The target is a chalcone isomerase domain-containing protein from Sphingomonas.

Target sequence: MLGLLIAASVAASNPGWAKFSRQTIGIGPTVTIGRFDEKGTKRSIHWFRFQEDVRVQKDKARTLWADSRNCPAVRTALDALSDVRFGVQAPPDRNDGPVVIQLDGVGYTFENRLAFGPGKEIVSIYARERSPLAIWIDATLDGLKPCWSETAPEQ

Starting minibinder: MSLLEEVREIKKEAIRLLMRAVKKKNPDFDPSDFVIEAGAPENVPPGPVDVDENDPDYKEFERLVEELKEKTNPEYVDRLVNQALSKIAERQ

Here is the predicted structure of the unmutated complex.
């Protein structure tokens, strides 16, 4: 009797360890970052899961995947992430000119899910265009463009 | 008309209505001190703004804010509104 062992795919609901977004007017894709140990080798395989906002393309709501086995840009993005600084704020604005209200720009978010303690702390960052986080997110999405697959990574 | 263009017009109207209501309670408030530019809203806490909550302009502002939340997302709209309230409170 041939029992086929089908390798498990990463579940579409897997929360990963990080999530980021690029949003115009609060609408845009969400990307989740996770990992698993490759069966047999025990190498860490890193994956990105892209989920389009249904409000952008109502009939094309889809989930796409990229992983470090087939896409060098995955590793490139993760290496670059370690250099992103999430710290010092810009100097205060001057108040003696026109008061600027900003509309229609691009907002960026990054959420790191820390699995410590009973509450599972989450660190969330919001950043605007031209910040280090914005630069990293744009470069990562650009680099992943040739890598997206409709097939979830097999472990 | 794109969702972006539709939302842009609603945002402009909401801001105009809010400023008009503020002017009614604060005669020295000058809406012409404000300009609208491209860019993502700042993530700032709201400021205290002195308005008559029964002012029809303020009521319509609130309705448009709810419409914006339905068309986009509440967190984005909260940032937009909080930015406006913060900047108006500084000039009020």
């Amino acid at each position: 009797m041939l029992g086929l062992l089908i390798a498990a795919s990463v579940a579409a609901s897997n929360p990963g360890w990080a999530k980021f977004s690029r949003q115009t007017i609060g609408i845009g894709p969400t990307v989740t970052i996770g990992r698993f140990d490759e069966k047999g080798t025990k190498r860490s395989i890193h994956w990105f899961r892209f989920q389009e906002d249904v409000r952008v393309q109502k009939d094309k709501a889809r989930t796409l995947w990229a992983d470090s086995r087939n896409c060098p840009a995955v590793r490139t993005a993760l290496d670059a992430l370690s250099d992103v600084r999430f710290g010092v704020q810009a100097p205060p604005d001057r108040n003696d000119g026109p008061v600027v209200i900003q509309l229609d720009g691009v907002g960026y978010t990054f959420e790191n899910r820390l699995a410590f303690g009973p509450g599972k702390e989450i660190v969330s960052i919001y950043a605007r265009e031209r910040s280090p986080l914005a630069i990293w997110i744009d470069a990562t999405l650009d680099g992943l463009k040739p890598c997206w697959s409709e097939t979830a990574p097999e472990q | 008309m794109s969702l972006l263009e539709e939302v842009r017009e609603i945002k402009k109207e909401a801001i105009r209505l809010l400023m008009r209501a503020v002017k009614k309670k604060n005669p020295d408030f000058d809406p012409s001190d404000f300009v609208i530019e491209a860019g993502a809203p700042e993530n700032v806490p709201p400021g205290p703004v002195d308005v008559d909550e029964n002012d029809p302009d303020y009521k319509e502002f609130e309705r448009l804010v709810e419409e914006l939340k339905e068309k986009t997302n509440p967190e984005y709209v909260d940032r937009l509104v909080n930015q406006a309230l913060s900047k108006i409170a500084e000039r009020q």

All structures and outcomes here are computed predictions, and none has been confirmed by experiment.

Problem 1. The starting binder is the first template, the design to beat. A mutant changes L to Q at position 3 (helix 1) and K to Q at position 87 (helix 3). L3 touches target I27, while K87 lies against target V99 and V100, hydrogen-bonding to the latter's backbone. What happens?

Solution. Predicted binding is far weaker, with no reliable placement of the binder. Glutamine may lack both leucine's greasiness and lysine's reach.

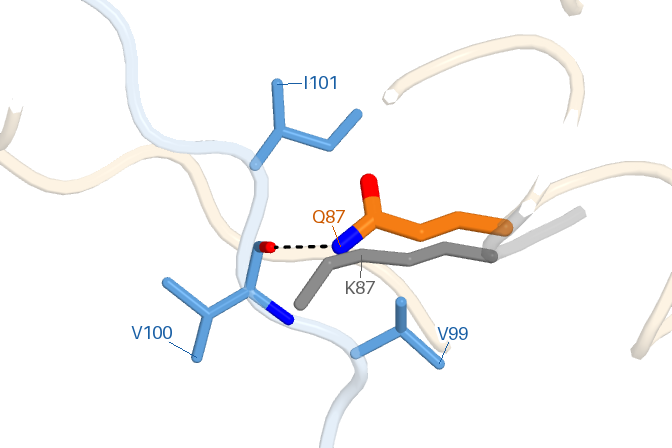
K to Q at position 87, with the old side chain gray, the new one orange and target V99, V100 and I101 blue. The close-ups each come from a single predicted structure, whose polar contacts are dashed; the text goes by what most predictions agree on, which may be fewer bonds.

Problem 2. Take E to T at position 37 (the strand) and Y to F at position 76 (helix 3). E37 touches target V100 and pairs backbones with I101 and L103; Y76 rests on target I25 and G26. How does this mutant fare?

Solution. It comes out far behind in the prediction. No dependable bound structure emerges, so contacts cannot apportion the blame.

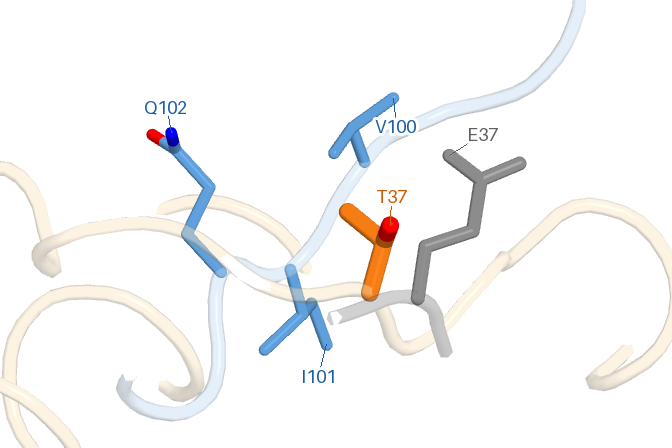
E to T at position 37, with target V100, I101 and Q102.

Problem 3. Binder L4 (helix 1) touches target I25, and binder T72 (helix 2) meets target I27 and bonds through its backbone to R55. What follows from L to Q at position 4 and T to V at position 72?

Solution. Predicted affinity is essentially unchanged, and the template stays. Q4 still touches target I25, while V72 loses the bond but contacts target G26 and I27, plausibly an even trade.

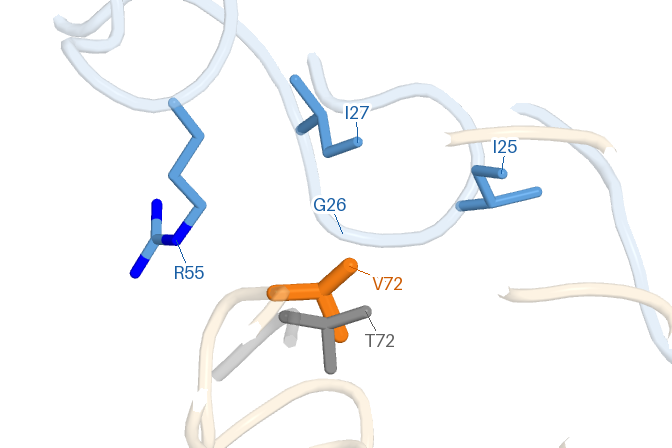
T to V at position 72, with target I25, G26, I27 and R55.

Problem 4. The strand and adjoining loop receive I to L at position 36, E to T at position 37 and A to S at position 38. I36 touches target L103, E37 runs along target V100, I101 and L103, and A38 grazes target Q102 and L103. What is the effect?

Solution. The modelled interface improves, and this mutant becomes the template. L36 reaches both target I101 and L103, T37 adds a hydrogen bond to target Q102, and S38 pairs backbones with target G105. Together they probably fasten the two strands more closely. Since T37 is acceptable here, suspicion in Problem 2 shifts toward F76.

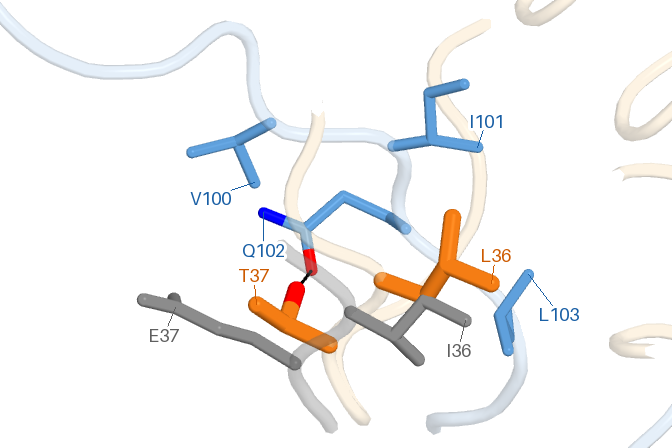
E to T at position 37 and I to L at position 36, with target V100 through L103.

Problem 5. Binder K11 (helix 1) touches target L103, bonds to its backbone and forms a salt bridge with D104. Binder loop residue E42 skims target R128. What do K to R at position 11 and E to Q at position 42 do?

Solution. Predicted binding is weaker. R11 keeps lysine's contacts and Q42 remains peripheral, but binder residues 37 to 39 lose hydrogen bonds to target Q102 and G105. The bulkier arginine may nudge that segment aside.

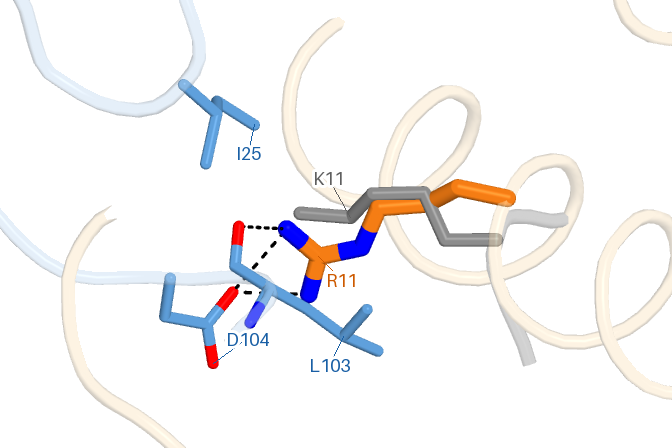
K to R at position 11, with target I25, L103 and D104.

Problem 6. Consider L to Q at position 4, Y to H at position 76 and Q to I at position 83 (helix 3). L4 touches target I25; Y76 covers target I25 and G26 and bonds to L103's backbone; Q83 touches target I101 and Q102 and bonds to the latter's backbone. What results?

Solution. The modelled interface deteriorates sharply. H76 keeps its hydrogen bond but loses target G26, and neither Q4 nor I83 holds a lasting contact. Q4 is tolerated in Problem 3, so the smaller ring and isoleucine's inability to replace glutamine's bond are likelier causes.

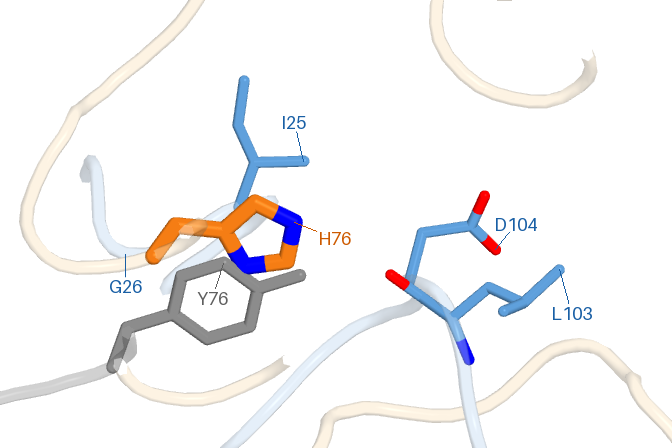
Y to H at position 76, with target I25, G26, L103 and D104.

Problem 7. Binder R8 (helix 1) forms a salt bridge with target D104. In the binder's strand, V35 touches target P98 and pairs with V99 and I101. How do R to N at position 8 and V to A at position 35 compare?

Solution. Predicted affinity is lower. A35 preserves valine's contacts, but N8 offers target D104 only a hydrogen bond, and binder K11 loses its salt bridge too. Lost charge pairing is a likely cause.

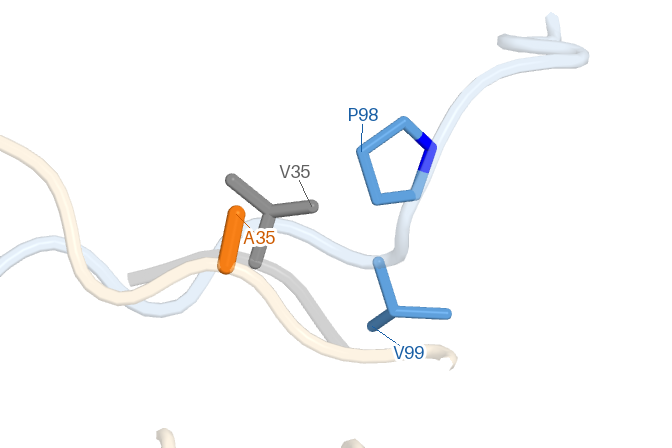
V to A at position 35, with target P98 and V99.

Problem 8. Try L to F at position 3 and A to R at position 40. L3 now only brushes target I25 and I27, while loop residue A40 nestles against target G105 and R128, its backbone bonding to R128. What is expected?

Solution. The pair is predicted to destabilize the complex greatly. F3 touches target I25, and R40 trades alanine's partners for target D104 and Y126. A long, positive side chain probably fits poorly beside target R128.

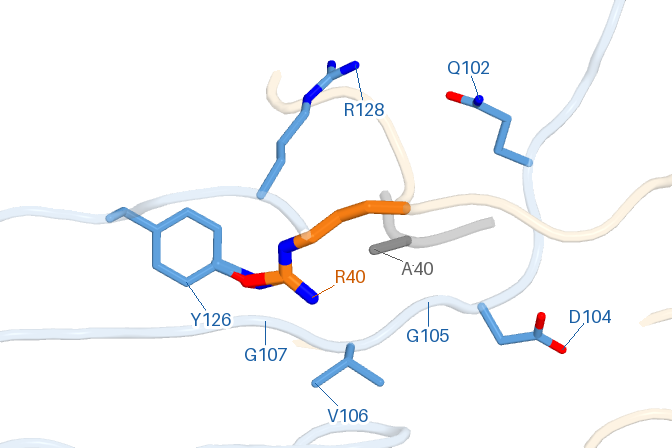
A to R at position 40, with target D104, G105, Y126 and R128.

Problem 9. Binder A40 sits against target G105 and R128, and binder Y76 against target I25 and G26, with a bond to L103's backbone. What about A to G at position 40 with Y to F at position 76?

Solution. Predicted binding is much weaker, and the binder finds no convincing position. Glycine may loosen the loop, and phenylalanine lacks the hydrogen-bonding hydroxyl. Both mutants carrying F76 behave this way, which implicates the hydroxyl without isolating it.

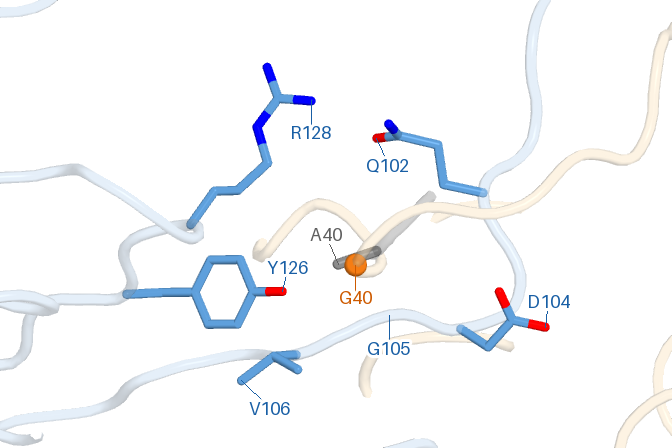
A to G at position 40, with target G105, Y126 and R128.

Problem 10. A mutant combines L to I at position 4, R to Y at position 8 and P to K at position 41. L4 touches target I25, R8 pairs with target D104, and loop residue P41 touches target L103 while its backbone bonds to Y126. Where does it land?

Solution. It lands far behind the template in the prediction. I4 adds target T24, Y8 lies on target L103 and D104, and K41 bonds to target L103 instead of Y126. Both salt bridges to target D104 vanish, and losing proline may also slacken the loop.

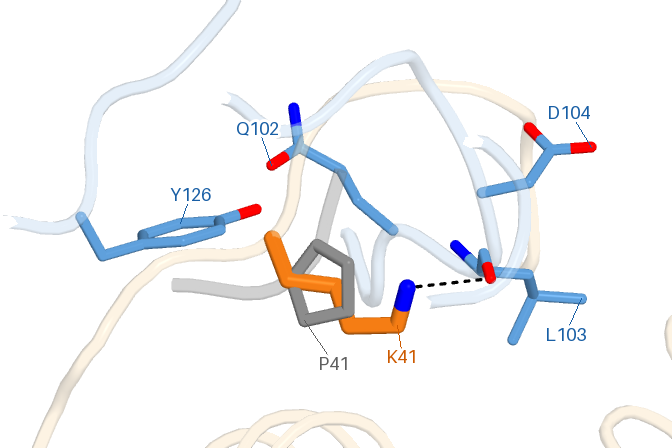
P to K at position 41, with target L103, D104 and Y126.

Problem 11. Binder R8 pairs with target D104, whereas binder K71 (helix 2) hardly reaches target I27 and R55. What comes of R to I at position 8 and K to E at position 71?

Solution. Predicted affinity is much lower. E71 makes no persistent contact, I8 sets a hydrocarbon against target D104, and binder K11 loses its salt bridge. Leaving that acid without positive partners again appears costly.

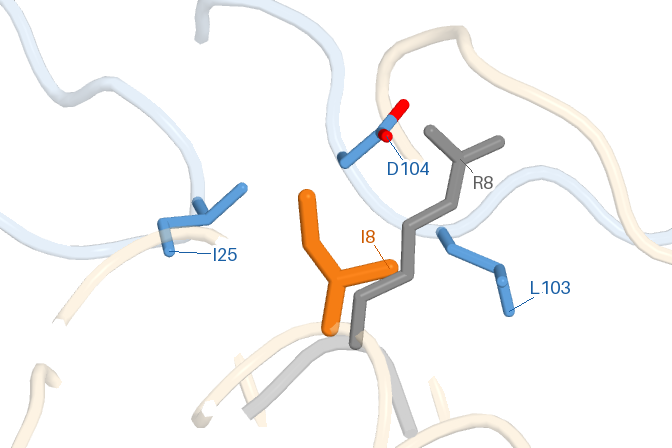
R to I at position 8, with target I25, L103 and D104.

Problem 12. Binder loop residue N73 touches target G26 and bonds to its backbone. In helix 3, binder R79 and L80 touch target Y126 and L103, respectively. What happens with N to R at position 73, R to H at position 79 and L to F at position 80?

Solution. These changes are predicted to destabilize the complex severely. R73 gains a salt bridge with target D53, but H79 disengages and F80 only skims target Q102 and L103. Lost packing along helix 3 seems to outweigh the new charge pair.

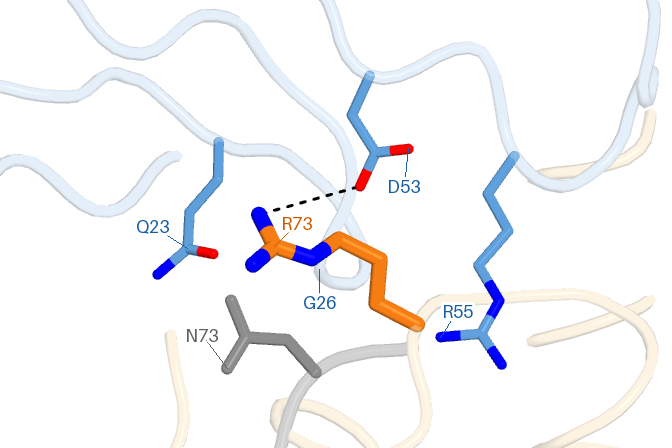
N to R at position 73, with target Q23, G26, D53 and R55.

Problem 13. Binder strand residue F34 covers target V99 and I101, and binder loop residue G39 bonds through its backbone to target Q102, L103 and D104. How do F to W at position 34 and G to Y at position 39 fare?

Solution. The modelled interface deteriorates greatly. W34 keeps the same partners and Y39 leans on target Q102, but binder positions 37 and 39 both lose their bonds to that glutamine. The loop may need glycine's flexibility, though these modest shifts hardly explain so large a drop.

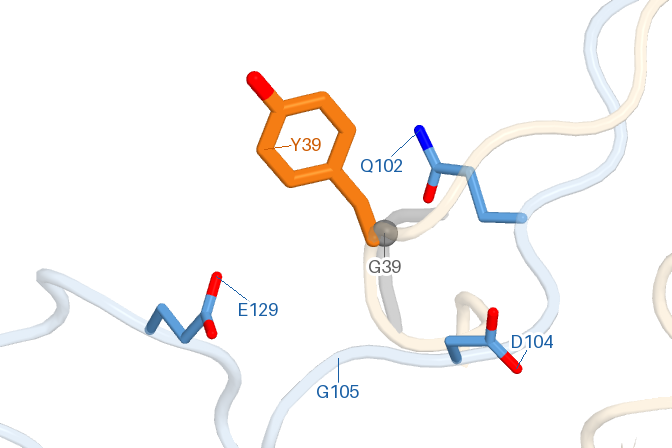
G to Y at position 39, with target Q102, D104 and G105.

Problem 14. Take G to S at position 39, R to E at position 79 and Q to N at position 83. G39 bonds to target Q102 through D104, R79 rests on target Y126, and Q83 touches target I101 and bonds to Q102's backbone. What is the outcome?

Solution. Predicted binding is far weaker, leaving no trustworthy arrangement to inspect. Serine could restrict the loop, glutamate reverses a charge and asparagine shortens a bonding side chain; any might contribute.

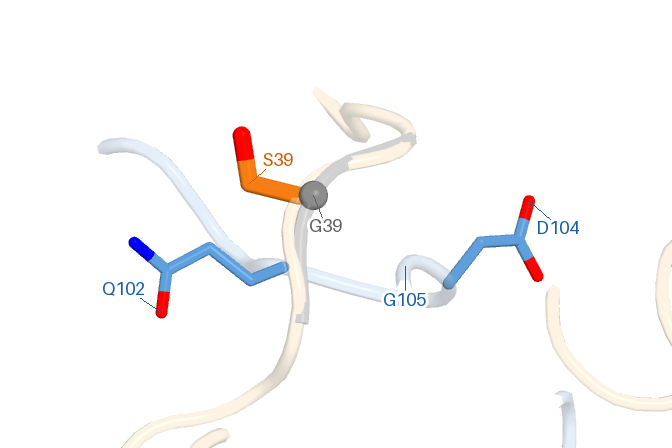
G to S at position 39, with target Q102, D104 and G105.

Problem 15. Binder N73 bonds to the backbone of target G26, and binder R91 (helix 3) touches target V99. What follows from N to Y at position 73 and R to M at position 91?

Solution. This mutant comes out far behind in the prediction. M91 retains target V99, Y73 lies against target G26 and R55 without the bond, and binder T37 loses its bond to target Q102. The bulky ring may shift the binder, but the cause is unclear.

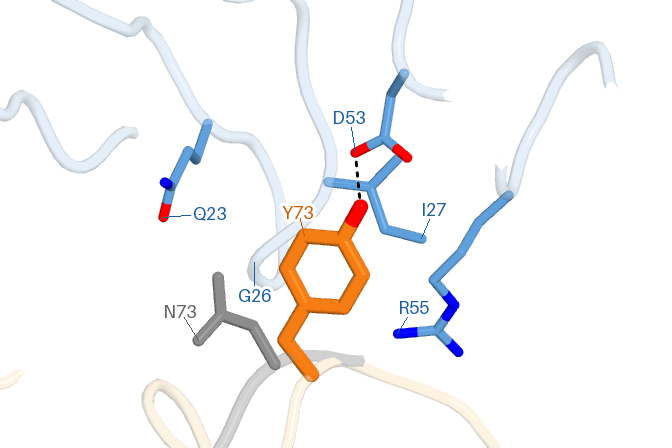
N to Y at position 73, with target G26, I27 and R55.

Problem 16. Binder L4 rests on target I25, and binder N73 touches and bonds to target G26. What do L to K at position 4 and N to T at position 73 bring?

Solution. Predicted affinity is higher, making this the new template. K4 moves to target T24, binder L3 settles on target I25, and T73 only grazes target G26. The asparagine's bond thus looks dispensable. Helix 1 may sit better, though neither change is tested alone.

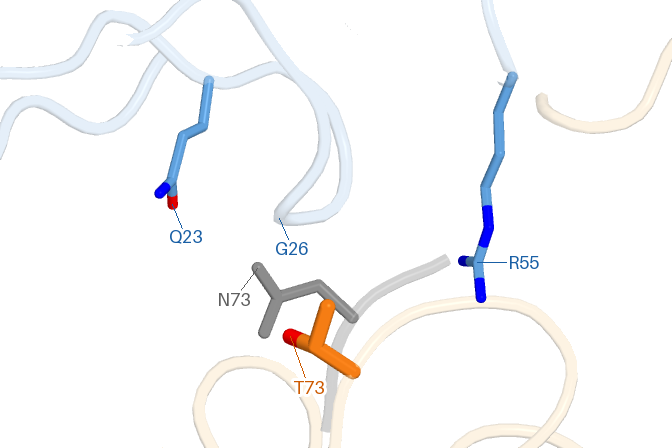
N to T at position 73, with target Q23, G26 and R55.

The best design overall carries K4, L36, T37, S38 and T73: MSLKEEVREIKKEAIRLLMRAVKKKNPDFDPSDFVLTSGAPENVPPGPVDVDENDPDYKEFERLVEELKEKTTPEYVDRLVNQALSKIAERQ

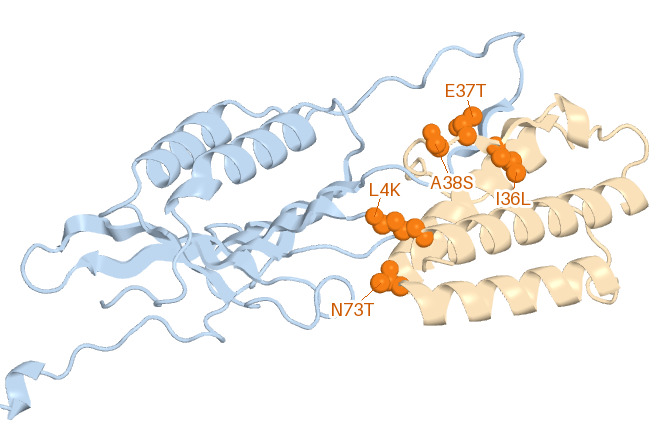
The final complex, with the target pale blue, the binder pale orange and side chains that differ from the start as orange spheres.

The predictions favor a binder whose residues 33 to 39 pair backbones with target V99 through G105. Hydrophobic binder residues F34, L36 and L80 cover target V99, I101 and L103, while threonine at binder position 37 bonds to target Q102. They also favor a compact binder loop of S38, G39, A40 and P41, and positive R8 and K11 facing target D104. On binder helix 3, Y76, Q83 and K87 supply side chains that can reach and hydrogen-bond to the target's backbone, and R79 rests on target Y126. Binder position 4 accepts polar residues, and position 73 accepts a small threonine.

Because the changes come in groups, the cautions are inferences: avoid removing the charge at binder position 8 or the hydroxyl at 76, replacing residues 39 to 41, adding bulk at 73, or shortening 79, 83 and 87.